User: What chemical problem does this site on the heme-degrading monooxygenase HmoA from Trichococcus pose for a nanobody?

The target sequence is MFIQARKLSIARGFSEAAVNKFKTSTLLPQQPGFDSIETYLRSVNKESEEVLVLIKWDTKKDWQNWEKSDVHKAGHRIKKERPEYILGMEMSYYESF

The starting nanobody is EVQLVESGGGLVQPGGSLRLSCAASGRTFVIRVVGWFRQAPGQEREFVALIEIRSGSTDYSDSAKGRFTISRDNAKNTVYLQMNSLKPEDTGVYFCAAATFDREPRVYWGQGTQVTVSS

Advisor: The site is mostly loops, where the target's aromatic Phe14 and Tyr85 lie among the acidic Glu16, Glu47 and Glu84. A binder must cover greasy rings while accommodating nearby charges. All structures and outcomes here come from computational prediction, not measurement. Numbering runs sequentially along each chain, without an antibody scheme, and the template is the best design so far.

User: In CDR2, the binder's Leu50 rests on target Phe14 and Tyr85, and Arg54 grazes Glu84. How does L50W with R54Y compare with the template?

Advisor: Its predicted binding falls far short, with no reliable pose. Tryptophan may crowd the target's rings, but the substitutions cannot be judged separately.

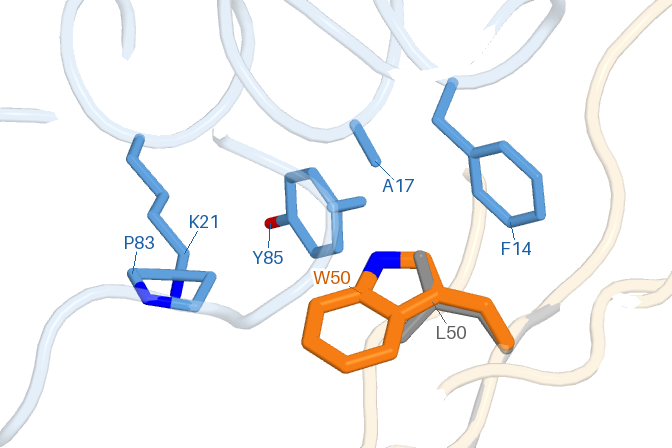
L50W near target Phe14 and Tyr85, overlaid on the template's pose, with the old side chain gray, the new one orange and target residues blue. Only one of the repeated predictions is pictured each time, with dashes for its possible hydrogen bonds; a bond that most other predictions lack is treated as absent in the text.

User: The binder's Glu52 touches target Pro83 and hydrogen-bonds to Glu84's backbone, close to its like charge. In CDR3, Arg106 touches target Glu47, while Val107 touches Ala11 and Arg12 and makes a backbone hydrogen bond to Glu47. Where does E52V with R106A and V107L rank?

Advisor: Far below the template in predicted binding. No trustworthy pose emerges, though valine at 52 could not keep a side-chain hydrogen bond.

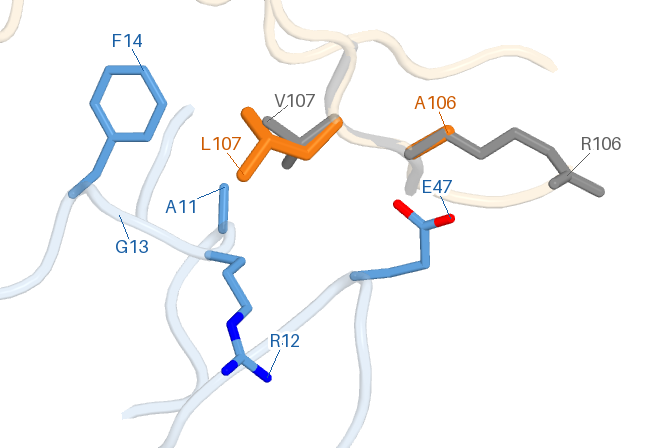
V107L and R106A overlaid on the template's pose, near target Ala11, Arg12 and Glu47.

User: Does V107L alone, at that same contact, impair binding?

Advisor: Yes, severely in the prediction, and the pose is uncertain. The longer side chain seems unwelcome in this template.

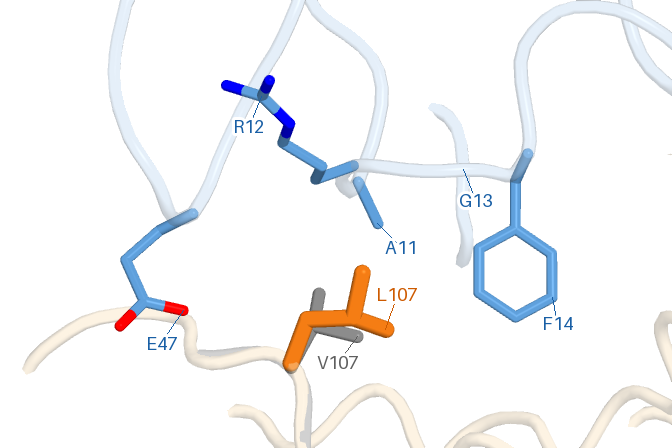
V107L overlaid on the template's pose, beside target Ala11, Arg12 and Glu47.

User: In CDR1, the binder's Arg32 forms a salt bridge with target Glu84, and Gly35 brushes Phe14. Is R32Y with G35N predicted to bind better?

Advisor: No, far worse, without a dependable pose. Losing the charge pair or crowding position 35 could each be responsible.

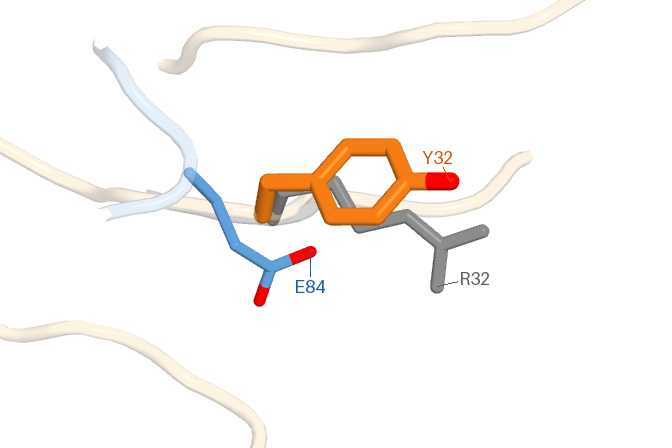
R32Y overlaid on the template's pose, beside target Glu84.

User: The binder's Thr58 in CDR2 has no lasting target contact, and Ala99 in CDR3 just reaches target Ala11 and Phe14. Which way would T58P with A99V move binding?

Advisor: Upward, by prediction, so this becomes the template. Val99 packs against both target residues, plausibly filling space that alanine leaves empty. Pro58 makes no steady contact, but an effect on loop shape cannot be excluded.

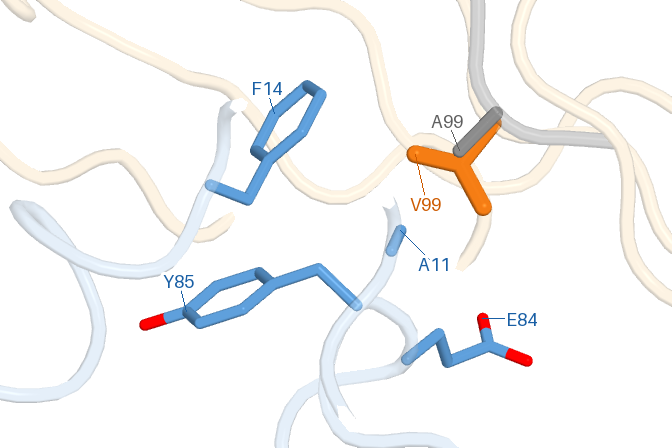
A99V beside target Ala11 and Phe14.

User: The binder's Glu52 still sits by target Pro83 and Glu84, Phe101 in CDR3 has no stable contact, and Val107 meets Ala11 and Glu47. How does E52Q with F101I and V107L compare?

Advisor: It is predicted to outperform the template, and all three carry forward. Gln52 keeps the hydrogen bond to target Glu84's backbone without the like charge, a plausible benefit. Ile101 grazes Glu84, and Leu107 packs against Arg12 and Glu47, retaining the backbone bond. No single substitution can take the credit, and leucine's earlier setback suggests its effect depends on the surrounding sequence.

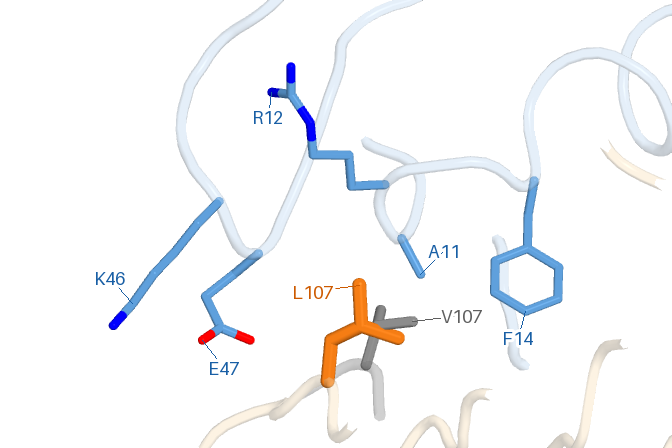
V107L among target Ala11, Arg12 and Glu47.

User: The binder's Val99 lies against target Ala11 and Phe14. Where does V99F rank?

Advisor: Below the template in modelled binding. Phe99 keeps target Ala11 but trades Phe14 for Leu87. The binder's Pro105 loses Leu87, and Leu107 loses its backbone bond to Glu47. The ring probably displaces CDR3, outweighing contacts gained by the binder's Phe47 and Asp59.

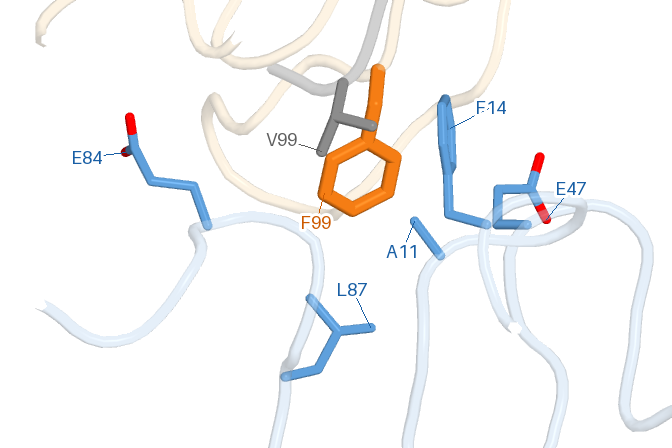
V99F among target Ala11, Phe14 and Leu87.

User: The binder's Arg32 pairs with target Glu84, Pro105 in CDR3 touches Leu87, and Leu107 touches Arg12 and Glu47. Does R32K with P105S and L107I impair binding?

Advisor: Yes, predicted binding drops sharply. Lys32 still touches target Glu84 but forms no salt bridge, so positive charge alone may not suffice. Ser105 keeps Leu87, and Ile107 keeps its contacts and adds Ala11. The lost bridge is a suspect, as is a looser loop without proline.

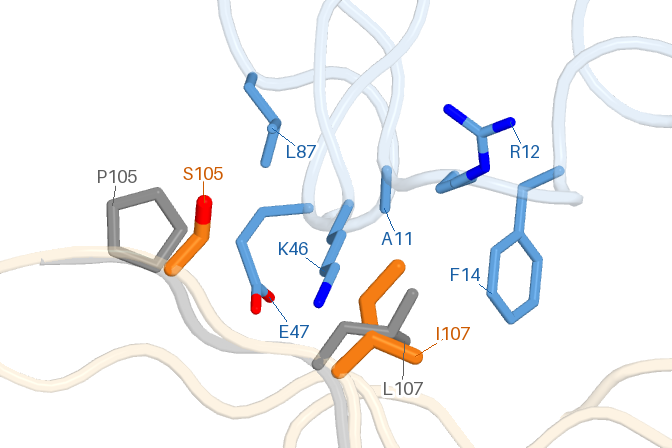
L107I and P105S near target Arg12, Glu47 and Leu87.

User: Next to the binder's Arg32 and its salt bridge, Val33 contacts target Phe14, Glu84 and Tyr85. Is R32T with V33G predicted to bind better?

Advisor: No, much worse, with no credible pose. Shrinking both side chains presumably strips away charge pairing and nonpolar packing together.

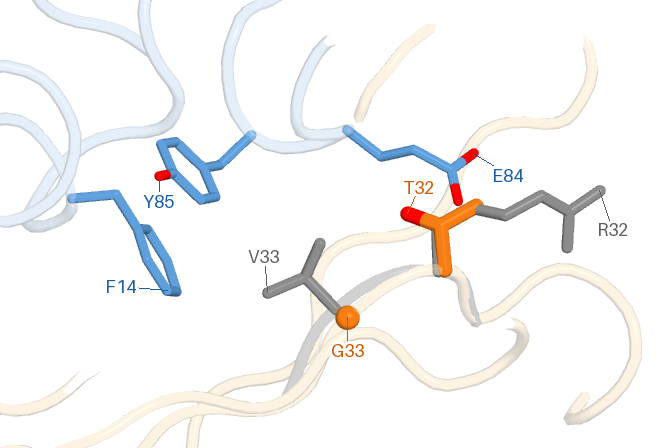
V33G and R32T overlaid on the template's pose, near target Phe14, Glu84 and Tyr85.

User: The binder's Gly35 and Arg54 only skim target Phe14 and Glu84, respectively. Which way would G35Y with R54L move binding?

Advisor: Steeply downward in the prediction. The nanobody docks differently, with Tyr35 on target Ala74 and Leu54 lacking a steady partner. The original pose may have no room for a ring at 35.

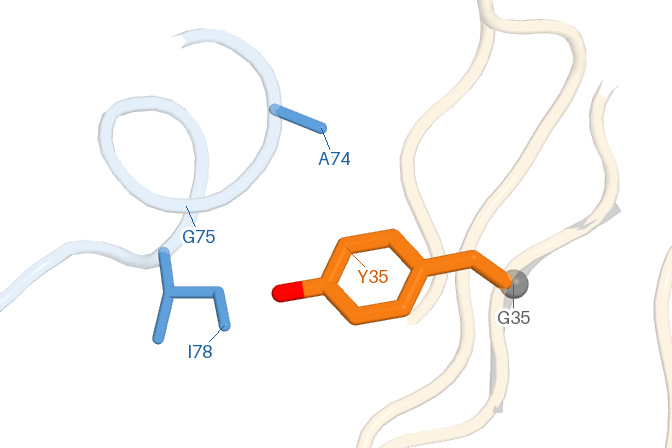
G35Y near target Ala74, Gly75 and Ile78, with the old binder overlaid on the new pose.

User: The binder's Gly35, Ile101 and Arg106 lightly touch target Phe14, Glu84 and Glu47, respectively. How does G35D with I101L and R106G compare?

Advisor: Its computed binding falls far short, and no pose is convincing. Such light contacts explain little, although every variant replacing Gly35 fares badly, suggesting tight space there.

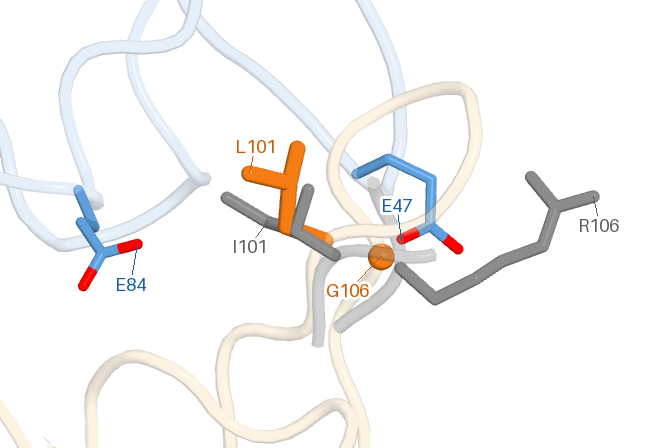
I101L and R106G overlaid on the template's pose, near target Glu47 and Glu84.

User: The binder's Asp59 in CDR2 forms a salt bridge with target Lys21. Where does D59Y rank?

Advisor: Above the template in predicted binding, and it is carried forward. Tyr59 gives up the bridge and lies against target Glu16, Ala17 and Asn20. The binder's framework Phe47 shifts from Glu16 and Ala17 to Phe14, and Gln52 gains Tyr85. Broad packing on this helix seems worth more than the charge pair.

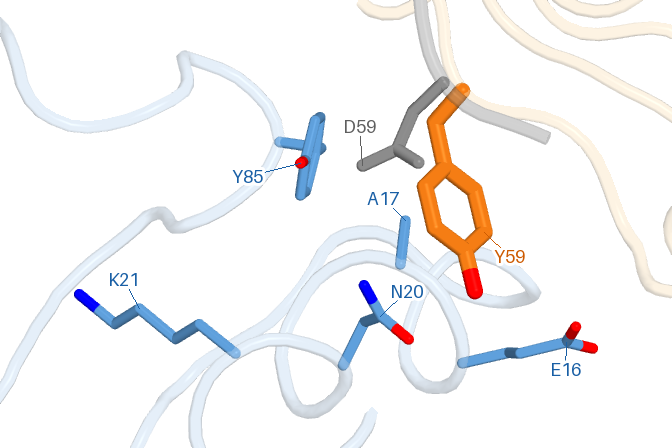
D59Y beside target Glu16, Ala17, Asn20 and Lys21.

User: The binder's Arg32 bridges to target Glu84, Gln52 meets Pro83, Tyr85 and Glu84's backbone, and Leu107 meets Arg12 and Glu47. Does R32Y with Q52M and L107Y impair binding?

Advisor: Yes, heavily, according to the prediction, which yields no reliable pose. Tyrosine cannot make the salt bridge, nor methionine replace the amide's hydrogen bonding, but the blame cannot be divided.

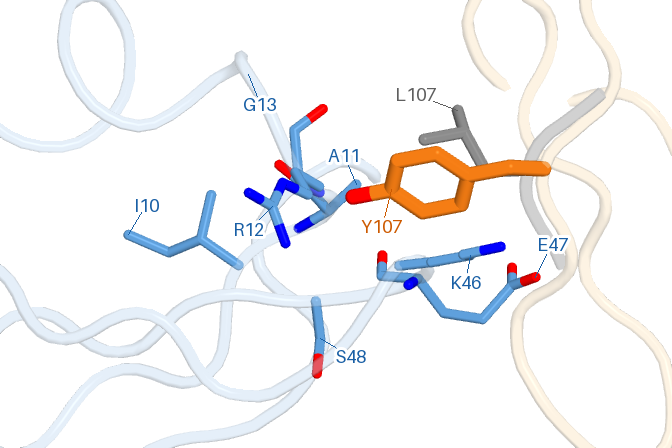
L107Y overlaid on the template's pose, near target Arg12, Lys46 and Glu47.

User: The binder's Pro105 rests on target Leu87, and Leu107 on Arg12 and Glu47. Is P105I with L107D predicted to bind better?

Advisor: No, far worse, and its placement is unresolved. Aspartate might be repelled by target Glu47, and losing proline might reshape CDR3.

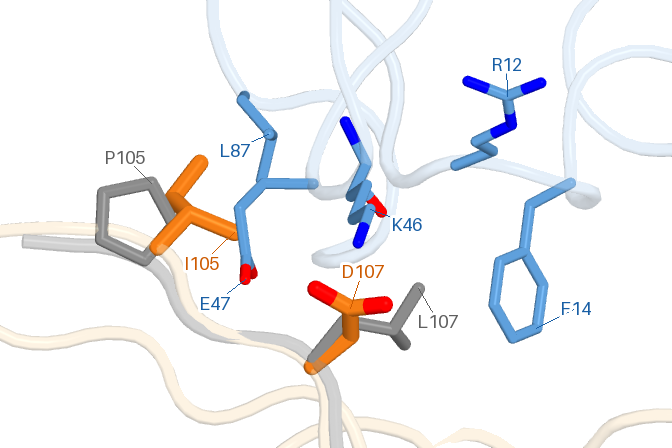
L107D and P105I overlaid on the template's pose, near target Arg12, Glu47 and Leu87.

User: The binder's Gln52 touches target Pro83 and Tyr85 and hydrogen-bonds to Glu84's backbone. Which way would Q52F move binding?

Advisor: Downward, as modelled. Phe52 keeps the packing but loses the hydrogen bond. The binder's Arg32 also loses its salt bridge, Val33 loses target Tyr85, and Phe47 moves from Phe14 to Glu16. The amide probably helps hold this loop in register.

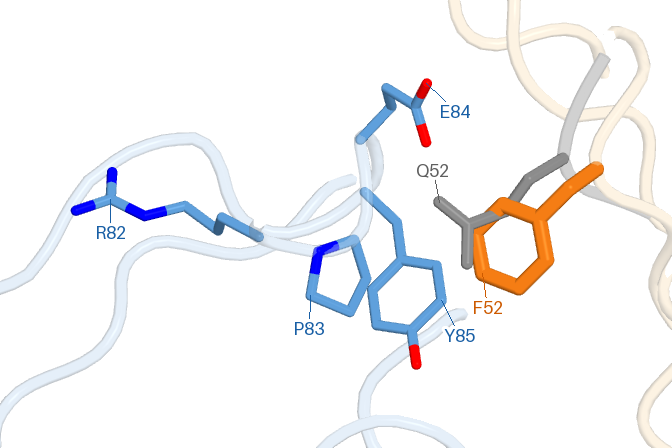
Q52F beside target Pro83, Glu84 and Tyr85.

User: The binder's Leu50 covers target Phe14 and Tyr85, and Pro105 touches Leu87. How does L50M with P105E compare?

Advisor: It is predicted to fall far short, with no dependable pose. Glutamate seems a poor partner for target Leu87, though flexible methionine may also fit the rings less well.

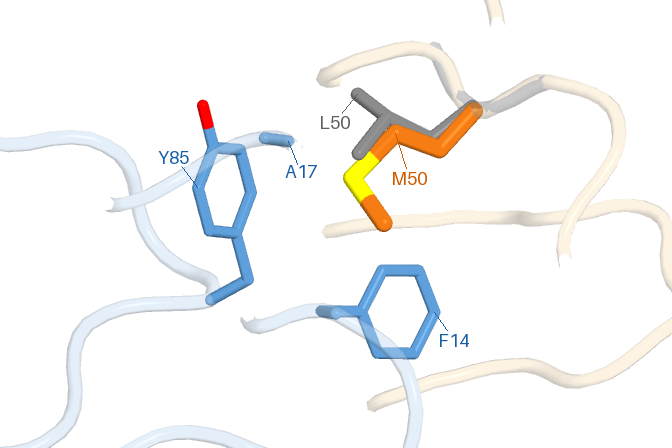
L50M overlaid on the template's pose, near target Phe14, Ala17 and Tyr85.

User: The binder's Val33 contacts target Phe14, Glu84 and Tyr85, Tyr59 lies along the helix, and Leu107 meets Arg12 and Glu47. Where does V33L with Y59R and L107V rank?

Advisor: Far below the template in predicted binding. Three packing positions change at once, and without a trustworthy pose the cause stays open.

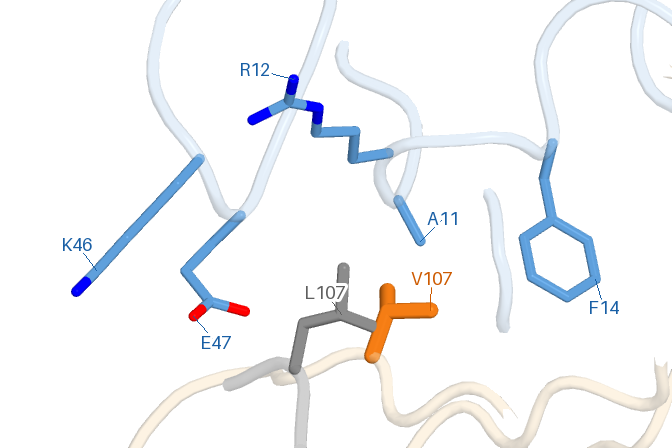
L107V near target Ala11, Arg12 and Glu47.

User: Does L107T alone impair binding, given the binder's Leu107 packing on target Arg12 and Glu47?

Advisor: Yes, predicted binding weakens. Thr107 keeps the backbone bond to target Glu47 but loses the packing, and the binder's Phe47 loses Phe14. In this template, leucine's nonpolar reach appears useful.

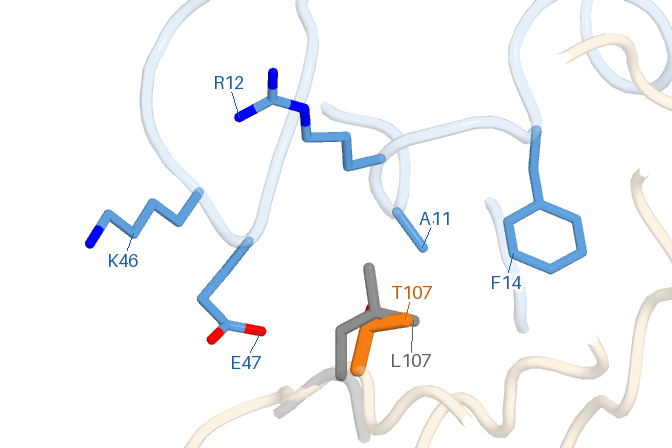
L107T near target Arg12 and Glu47.

User: Which design is best overall, and what does this target want?

Advisor: The best carries E52Q, T58P, D59Y, A99V, F101I and V107L. It is predicted to bind far better than the start, with moderate confidence in the interface.

Its sequence is EVQLVESGGGLVQPGGSLRLSCAASGRTFVIRVVGWFRQAPGQEREFVALIQIRSGSPYYSDSAKGRFTISRDNAKNTVYLQMNSLKPEDTGVYFCAAVTIDREPRLYWGQGTQVTVSS

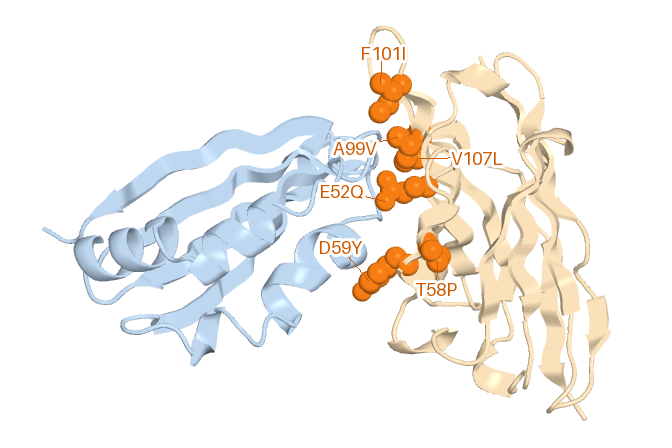
The final complex, with the target pale blue, the binder pale orange and side chains that differ from the start as orange spheres.

The predictions favor nonpolar cover for target Phe14 from the binder's Val33, Phe37, Phe47, Leu50 and Val99, with valine preferred over phenylalanine at 99. Around target Glu84, they favor salt bridges from the binder's Arg32 and Arg54, and a neutral amide at 52 that bonds to the backbone. Tyrosine at binder position 59 suits the target helix, Pro105 meets target Leu87, and leucine at 107 suits target Arg12 and Glu47, though only in the later templates.

The predictions argue against phenylalanine at binder position 52 and threonine at 107. They also discourage replacing the binder's Arg32, Val33, Gly35, Leu50 or Pro105, but that advice is less certain, since those residues change only alongside others.